Designing a nanobody against a PadR-type regulator

A helical phenylalanine, ringed by side chains from the binder, is the landmark of this site. It belongs to a transcription regulator PadR N-terminal domain-containing protein from Rhodospirillaceae, and the binder is a nanobody. All structures and effects described here come from comparing computed models, not from measurement.

Target sequence: MDISNKGLILLNLQTICLGVLYSGSKSGYELHKTINTDLKHFQTASFGALYPALGKLEAKKLITSDGKNNSIQASSLPKKIYTITANGRTVFGVQIQKTRAEEKLTSDFLAAFYFAEHLPAENIAALIDGQSAKLQDEYRDLISAPLSRMPEGKRFGIRYTIAINRAATAFLKGEGSAIQATLRRSSKK

Starting nanobody: EVQLLESGGGLVQAGDSLRLSCAASGRTSSIYEMGWFRQAPGKEREFVAAISWSTGTTYYADSVKGRFTISRDNAKNTVYLQMNSLKPEDTAIYYCAAEIRRSSSSSSSGALDPYWGQGTQVTVSS

Backbone model:
């Protein structure tokens, strides 16, 4: 029996929430912000995904919202602050060690090219220009990350994302022009 | 930029129904998800329901499951919250929320920027 992939599970939002809360208590708004800023290149979490996940974690007693400091003195309206429990820390450790890495990638940009024979030439040019602009914006954001202040795992993820971004950028500069020319010739009547 | 306009709030008796509406205007092509939060007096704003703009997948807080139904009309850029079997505990200001995906080069990444309506009051008397 090999032990490499046996018992591995997919990383899910509940496990991510436990990991973020492992570092400190947060409100639901702070969790949402942390996931959509610090993890924005790897994960996205909508309100609709996040709050039911927090509810499930609380029902399992892996987090609590009672807070040891639920005094209202710090604010006129109490904030619901989530805190990881001892059981939550244990579950997080088990879950993250069992994680099977899978990437689920979808691209409306690439899907559009599957149907490119149905698109006017200006639409094709606009798709390529738009994707190139998005790649440039993403690259500027990625290189602004303070890599030297990050743990190695986070730094590895940023570097990986930069590598993909630069490859895609180079591809569009060369192949994007070529495909436009080919499709214009093919679609003319 | 997205603007959200809620309507449909009011005063009702316990057991009654209400339907809230929220119309989005402006840059609506980037809407990722729309939903509802509520804030009762003396409490923090809490999640009620959300619906994915592209797939129609729905999400509900446990406190409203089976009583509330969220739906969307993409042609009108509008989400609805049908609230049945209302209880005094449902009394709150109900806020429409929209999450807009900021530009992203990949299908899986990109920040979600939240936008909020001004809120509509729902009061359920016993």
């Amino acid at each position: 029996m090999d032990i490499s992939n046996k018992g591995l599970i997919l990383l899910n939002l509940q496990t991510i929430c436990l990991g973020v809360l492992y570092s400190g208590s947060k409100s639901g708004y702070e969790l949402h912000k942390t996931i959509n800023t610090d993890l924005k290149h790897f994960q996205t979490a909508s309100f609709g995904a996040l709050y039911p996940a927090l509810g499930k974690l609380e029902a399992k007693k892996l987090i609590t919202s009672d807070g040891k400091n639920n005094s209202i003195q710090a604010s006129s309206l109490p904030k619901k602050i989530y805190t990881i429990t001892a059981n939550g820390r244990t579950v997080f450790g088990v879950q993250i060690q069992k994680t099977r890495a899978e990437e689920k990638l979808t691209s409306d940009f690439l899907a559009a090219f599957y149907f490119a024979e149905h698109l006017p030439a200006e639409n094709i040019a606009a798709l390529i220009d738009g994707q190139s602009a998005k790649l440039q914006d993403e690259y500027r954001d990625l290189i602004s990350a303070p890599l030297s202040r990050m743990p190695e795992g986070k730094r590895f993820g940023i570097r990986y994302t930069i590598a993909i971004n630069r490859a895609a950028t180079a591809f569009l500069k060369g192949e994007g022009s070529a495909i436009q020319a080919t499709l214009r010739r093919s679609s003319k009547k | 930029e997205v603007q959200l306009l809620e309507s449909g709030g009011g005063l009702v008796q316990a057991g009654d129904s209400l339907r809230l509406s929220c119309a989005a205007s402006g840059r609506t092509s980037s809407i990722y998800e729309m939903g509802w939060f509520r804030q009762a007096p003396g409490k923090e704003r809490e999640f009620v329901a959300a619906i994915s703009w592209s797939t129609g997948t729905t999400y509900y807080a446990d406190s409203v499951k089976g009583r509330f139904t969220i739906s969307r009309d993409n042609a009108k850029n509008t989400v609805y919250l049908q609230m049945n079997s209302l209880k005094p505990e449902d009394t709150a200001i109900y806020y429409c929320a929209a999450e807009i995906r900021r530009s992203s080069s990949s299908s899986s990444s990109g920040a979600l920027d939240p936008y909020w309506g001004q809120g509509t009051q729902v009061t359920v008397s016993s």

Numbering runs sequentially along each chain, without an antibody scheme. The landmark is target Phe47, which initially meets binder Phe37, Glu99, Pro114 and Trp116. Binder Glu33, in CDR1, hydrogen-bonds to target Ser46 and the Gly48 backbone, while the long CDR3 loop reaches target Gln131, Leu135 and Glu138. All mutations are in the binder, and each candidate is built from and compared with the incumbent, the leading design at that point.

1. Here S104P, in CDR3, is examined. Predicted binding is essentially unaffected by it. Binder Ser104 only grazes target Lys134, and proline finds no lasting partner. Neighbouring binder Ser105 loses its backbone hydrogen bond to target Gln131 and its contact with Leu135, apparently at little cost. The starting design remains the incumbent.

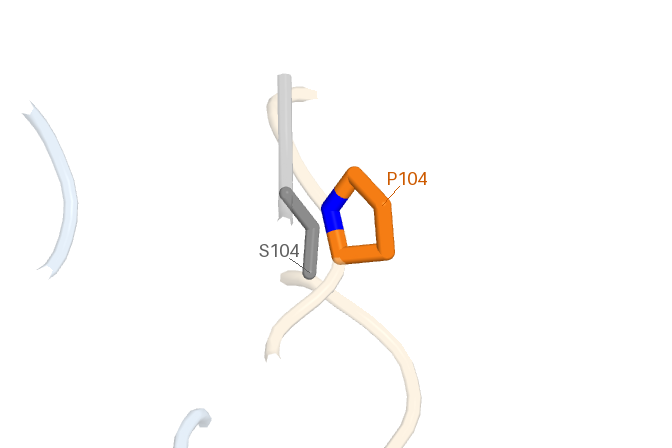
S104P is shown with the old side chain in gray and the new in orange; target residues, blue in these close-ups, are too distant to appear here. Here and below, any dashes link polar atoms that lie close in one sampled model; the discussion ignores those that don't recur across predictions.

2. Here's what S109T, L112D and P114T do to this binder: they lower predicted affinity. Binder Leu112 rests against target Thr44 and Ser46, but aspartate holds neither. Thr114 only brushes target Phe47, where proline sat firmly, and Thr109 has no regular partner. The nanobody settles differently, and its Ser105 lets go of the target. Losing nonpolar contact is a plausible cause, though the three mutations cannot be separated.

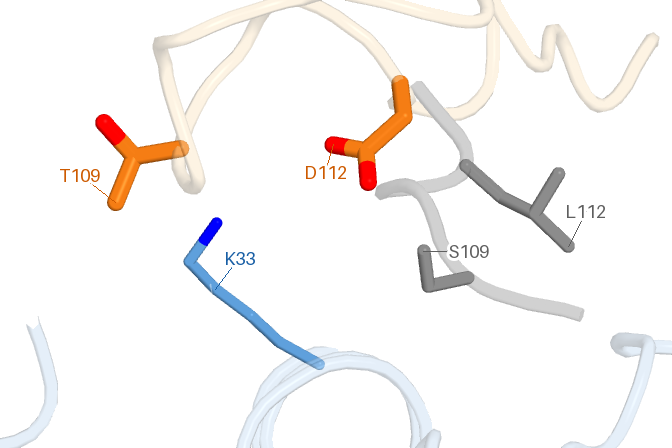
L112D and S109T appear with target Lys33, the old binder overlaid on the new pose.

3. Under S107R, predicted binding to the target is about the same. Binder Ser107 hydrogen-bonds to the backbone of target Thr106, whereas the longer arginine lies against target Leu105 and Ile164. Binder Tyr59 gains contact with target Pro52, but binder Gly110 loses its backbone bond to target Lys40. The gains and losses seem to cancel, and the mutation is not kept.

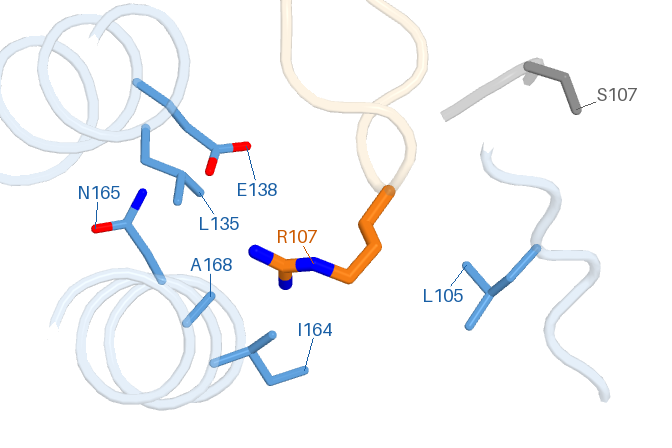
S107R is shown among target residues including Leu105 and Ile164, the old binder overlaid on the new pose.

4. Here S109Y, G110H and L112N are examined. Predicted binding is diminished by them. Binder His110 touches target Thr44 but lacks the glycine's backbone bond to target Lys40. Neither Tyr109 nor Asn112 engages the target consistently, so the leucine's contacts disappear. The binder also moves, parting its Tyr32 from target Ser46. A polar residue at 112 again accompanies a decline, although it is not the only suspect.

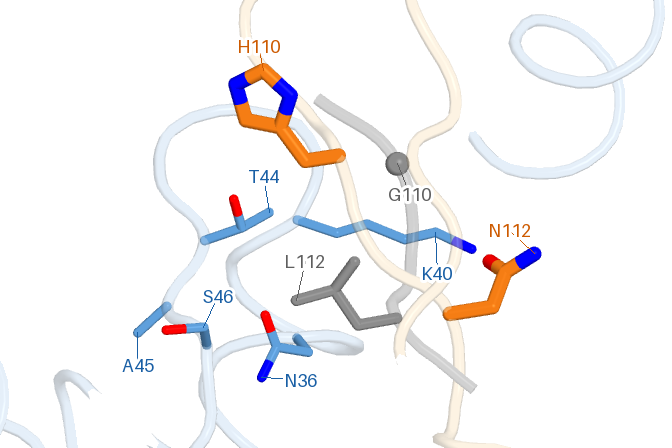
L112N and G110H are shown near target Asn36, Lys40, Thr44 and Ser46.

5. Here's what S104V does to this binder: it leaves predicted affinity roughly unchanged. Valine reaches target Glu138, a firmer contact than the serine's light touch on Lys134. However, binder Ser105 loses its hydrogen bonds to target Gln131 and Glu138, and binder Gly110 its bond to target Lys40. This small nonpolar side chain seems to add only as much as it displaces.

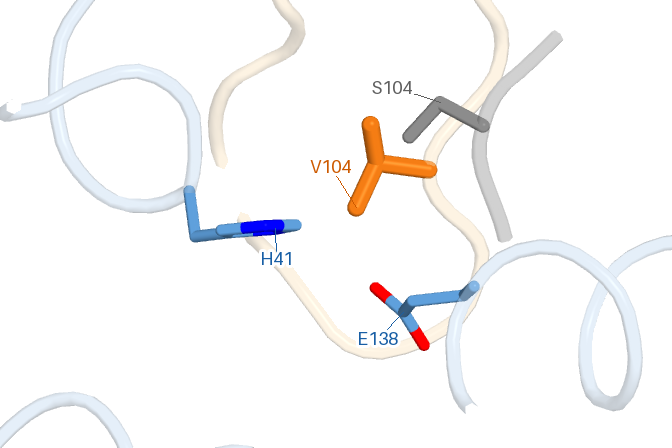
S104V is shown with target His41 and Glu138.

6. Under E33L, S54R and L112Y, predicted binding is far worse. Binder Leu33 touches target Phe47, but its hydrocarbon side chain cannot make the glutamate's hydrogen bonds to target Ser46 and the Gly48 backbone. Tyr112 lies against target Ala45 and Ser46, while position 54, in CDR2, stays out of contact. The binder repositions and its Ser105 disengages. The missing polar anchor at 33 may matter, but it is not tested alone.

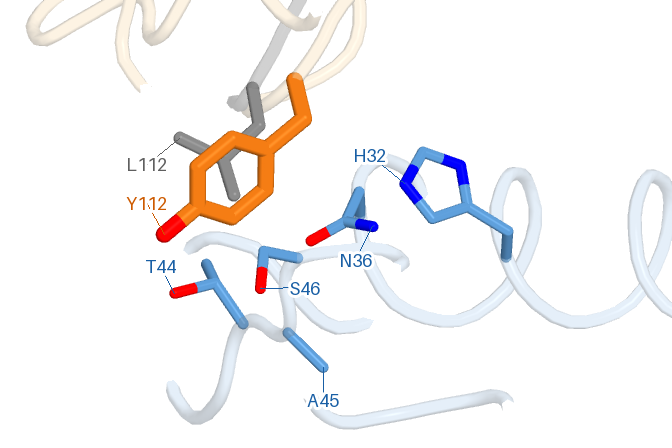
L112Y is shown near target Thr44, Ala45 and Ser46.

7. Here E99D, S107R and A111G are examined. Predicted binding is enhanced by them, and this candidate becomes the incumbent. Binder Asp99, one carbon shorter than glutamate, keeps the hydrogen bonds to target His32 and the Phe47 backbone while giving up contact with Ser46. Arg107 again meets target Leu105 and Ile164, and Gly111 skims target Asn36, Lys40 and Thr44. Binder Ala97 now touches target Phe47, and binder Arg102 bonds to the target's Asn36 backbone. Since S107R alone changes little, the shorter acid, the flexible glycine or the combination probably lets CDR3 settle better.

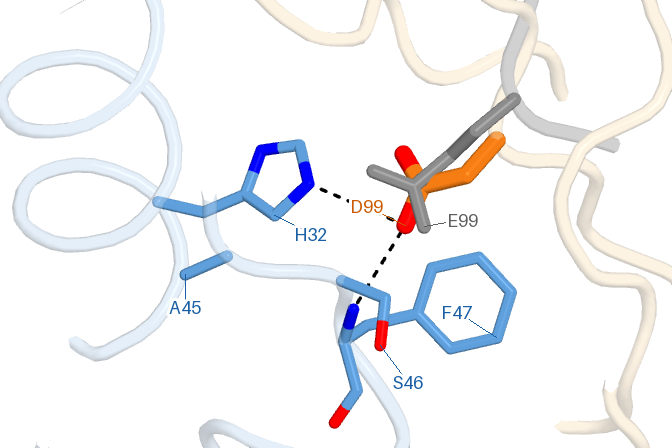
E99D is shown with target His32, Ala45, Ser46 and Phe47.

8. Here's what Y59N, S105D and L112I do to this binder: they sharply lower predicted affinity. In CDR2, Asn59 retains target Gly48 but loses Pro52, which the tyrosine reached. Asp105 forfeits the serine's hydrogen bond to target Glu138, and the two acids may repel. In the incumbent, Leu112 touches target Ser46 and bonds through its backbone to target Asn36; isoleucine instead meets target Lys33 as the binder changes position. Any of these could contribute.

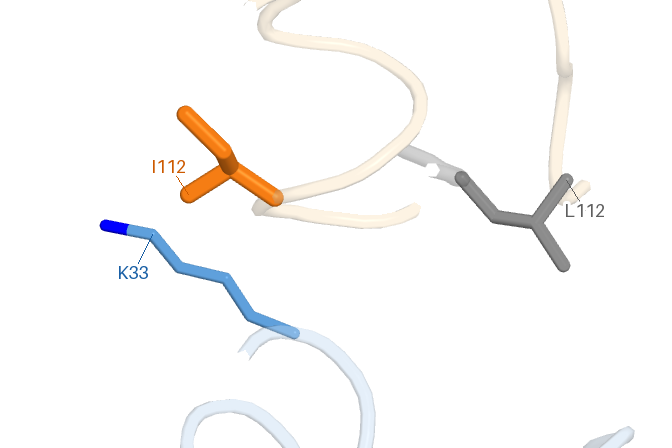
L112I appears with target Lys33, the old binder overlaid on the new pose.

9. Under P114V, predicted binding is essentially unaffected. In the incumbent, binder Pro114 leans on target His32. Valine keeps that contact and adds target Phe47. Both side chains are compact and nonpolar, which may make them interchangeable here, and the extra contact brings no clear advantage. Proline stays.

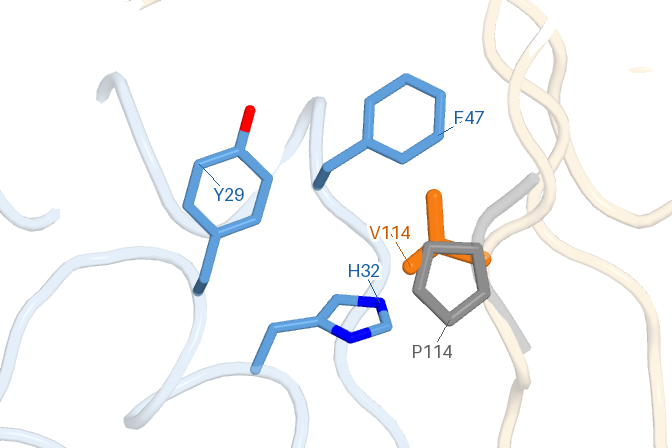
P114V is shown with target Tyr29, His32 and Phe47.

10. Here Y59D, A97L and D99N are examined. Predicted binding is greatly diminished by them. Binder Asp59 loses target Pro52, and Leu97 touches target Phe47 just as the smaller alanine did. Asn99 keeps the hydrogen bond to target His32 but not the one to the Phe47 backbone, and binder Glu33 loses its bond to target Ser46. A charged carboxylate generally accepts hydrogen bonds more strongly than an amide, so a weakened polar network is one possible explanation.

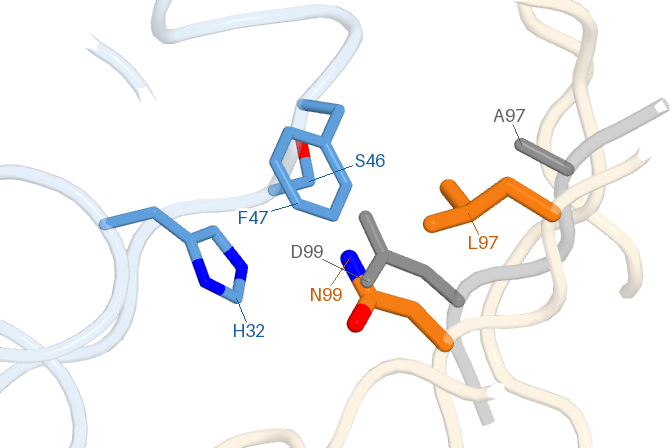
D99N and A97L are shown with target His32, Ser46 and Phe47.

11. Here's what E33D, D99K and S105D do to this binder: they lower predicted affinity drastically. The complex cannot be modelled reliably, so the new contacts are unknown. The mutations shorten the acid that reaches target Ser46 and Gly48, reverse the charge facing target His32, and replace the hydroxyl bonded to target Glu138 with an acid. Each could disrupt the interface.

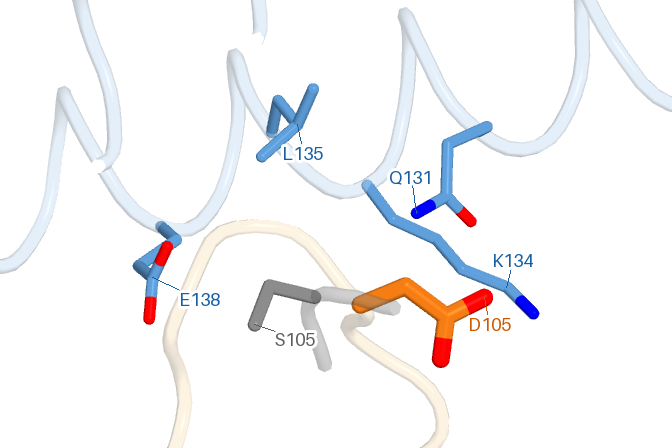
S105D appears with target Gln131, Lys134, Leu135 and Glu138, the variant overlaid on the earlier design's pose.

12. Under S104W, predicted binding is better, and this candidate becomes the incumbent. Where serine hardly reaches target Lys134, tryptophan spreads across Lys134, Leu135 and Glu138. Its broad ring can cover both the leucine and the hydrocarbon stems of the charged residues, which may explain why it helps where proline and valine, tried in the starting design, do not. Binder Ser106 gains a backbone bond to target Glu138, and binder Tyr32 and Tyr59 reach target Thr44 and Ala49, respectively. Binder Arg107 leaves target Ile164 and now forms a salt bridge with target Glu103.

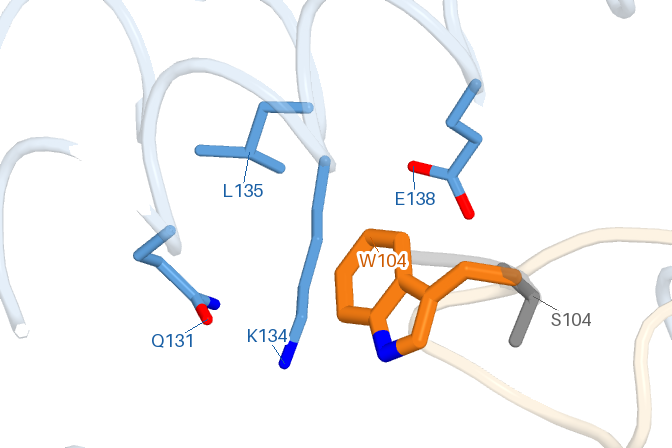
S104W is shown with target Gln131, Lys134, Leu135 and Glu138.

13. Here L112I is examined alone. Predicted binding is diminished by it. Isoleucine still touches target Asn36 and Ser46 and adds Thr44, but the backbone hydrogen bond to Asn36 disappears. Binder Phe47 and Ala50 also lose contact with target Phe47. Isoleucine branches closer to the backbone than leucine does, which may disturb the loop's fit. Being nonpolar is apparently not enough here.

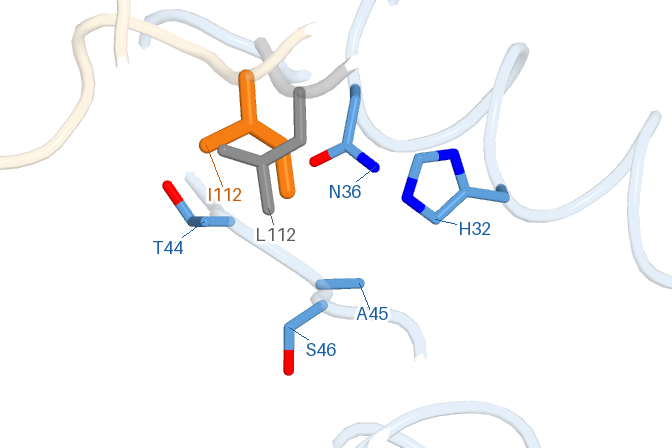
L112I is shown near target Asn36, Thr44 and Ser46.

14. Here's what D99S, W104S and R107S do to this binder: they lower predicted affinity steeply. Binder Ser99 lacks the hydrogen bonds to target His32 and the Phe47 backbone. Ser104 bonds to target Glu138 but no longer covers Lys134 and Leu135, and Ser107 cannot replace the salt bridge to target Glu103. The binder sits differently too. Removing the tryptophan probably accounts for part of the loss, given its effect alone.

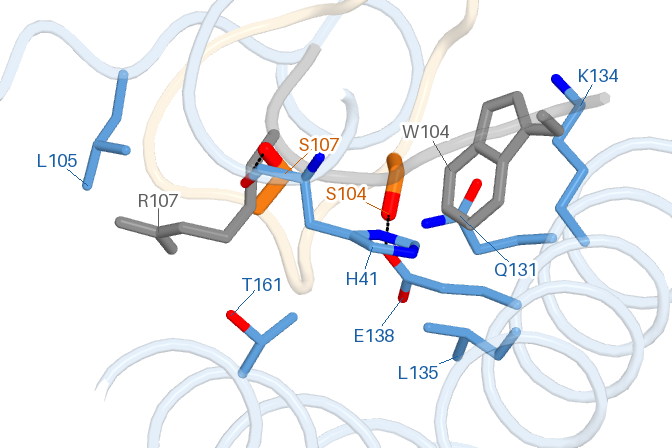
R107S and W104S appear among target residues including Leu105, Lys134, Leu135 and Glu138.

15. Under Y32H, S106R and P114F, predicted binding is worse. Binder His32 only grazes target Ser46, where tyrosine rested on both Thr44 and Ser46. Arg106 gives up the serine's backbone and side-chain bonds to target Glu138, and forms no salt bridge despite its opposite charge. Phe114 gains target Tyr29 and Phe47, but binder Ser108 and Ser109 lose contacts with target His41 and Thr44. The added aromatic contact seems unable to offset these losses.

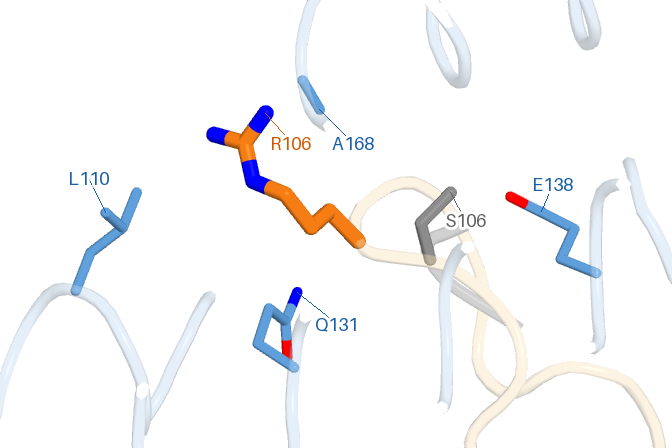
S106R is shown with target Leu110, Gln131, Glu138 and Ala168.

16. Here L112E is examined. Predicted binding is greatly diminished by it. Glutamate keeps none of the leucine's contacts with target Asn36 and Ser46, and binder Arg102 also loses its bond to the Asn36 backbone. Binder Trp104 picks up new neighbours, including target Lys40 and His41, without rescuing the design. A charged group probably prefers water to this snug spot, consistent with the disengaged aspartate in candidate 2.

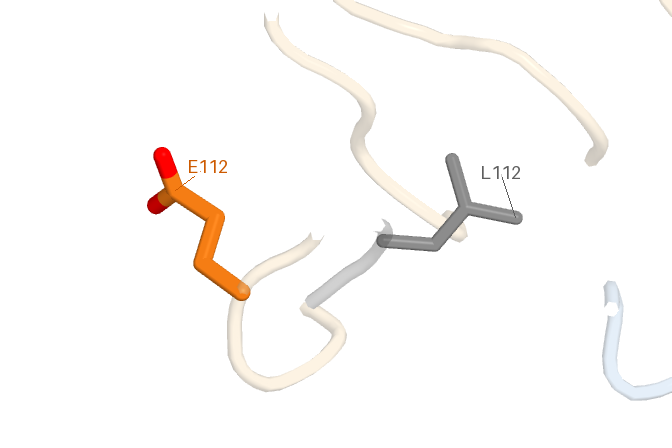
L112E is shown with the old binder overlaid on the new pose and no target residue near enough to draw.

The best design overall is candidate 12, carrying E99D, S104W, S107R and A111G. It is predicted to bind far better than the starting nanobody, and its interface is modelled with confidence.

Final sequence: EVQLLESGGGLVQAGDSLRLSCAASGRTSSIYEMGWFRQAPGKEREFVAAISWSTGTTYYADSVKGRFTISRDNAKNTVYLQMNSLKPEDTAIYYCAADIRRSWSSRSSGGLDPYWGQGTQVTVSS

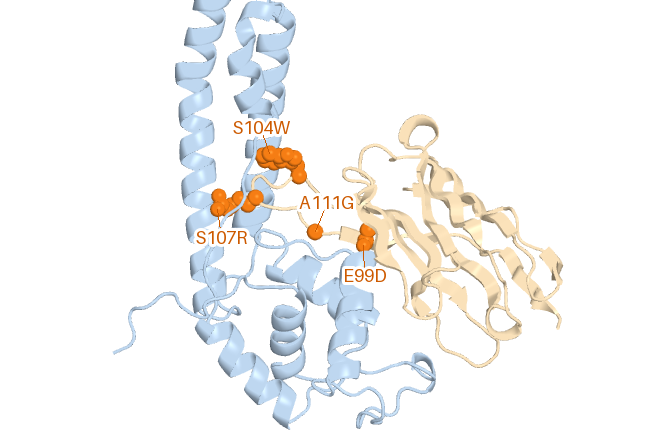
The whole final complex shows the target in pale blue, the binder in pale orange and the side chains that differ from the start as orange spheres.

The predictions favor a binder that surrounds target Phe47 with nonpolar side chains, here binder Phe37, Phe47, Ala50 and Ala97. Beside these, they favor acidic hydrogen-bond acceptors: binder Glu33 for target Ser46 and the Gly48 backbone, and binder Asp99 for target His32 and the Phe47 backbone. Tyrosines at binder positions 32 and 59 flank this centre. Support for the acids and tyrosines comes from the modelled contacts and from combined mutations only.

The clearest evidence concerns two CDR3 positions. The predictions favor a large aromatic at 104, spanning target Lys134, Leu135 and Glu138, and leucine at 112, against target Asn36 and Ser46. The favored loop also has serines at 106, 108 and 109 for hydrogen bonding, Arg107 facing target Glu103 and a glycine at 111, while 114 accepts proline or valine. The predictions argue against glutamate or even isoleucine at 112 and, less directly, against acids at 59 or 105 and removing the negative charge at 33 or 99.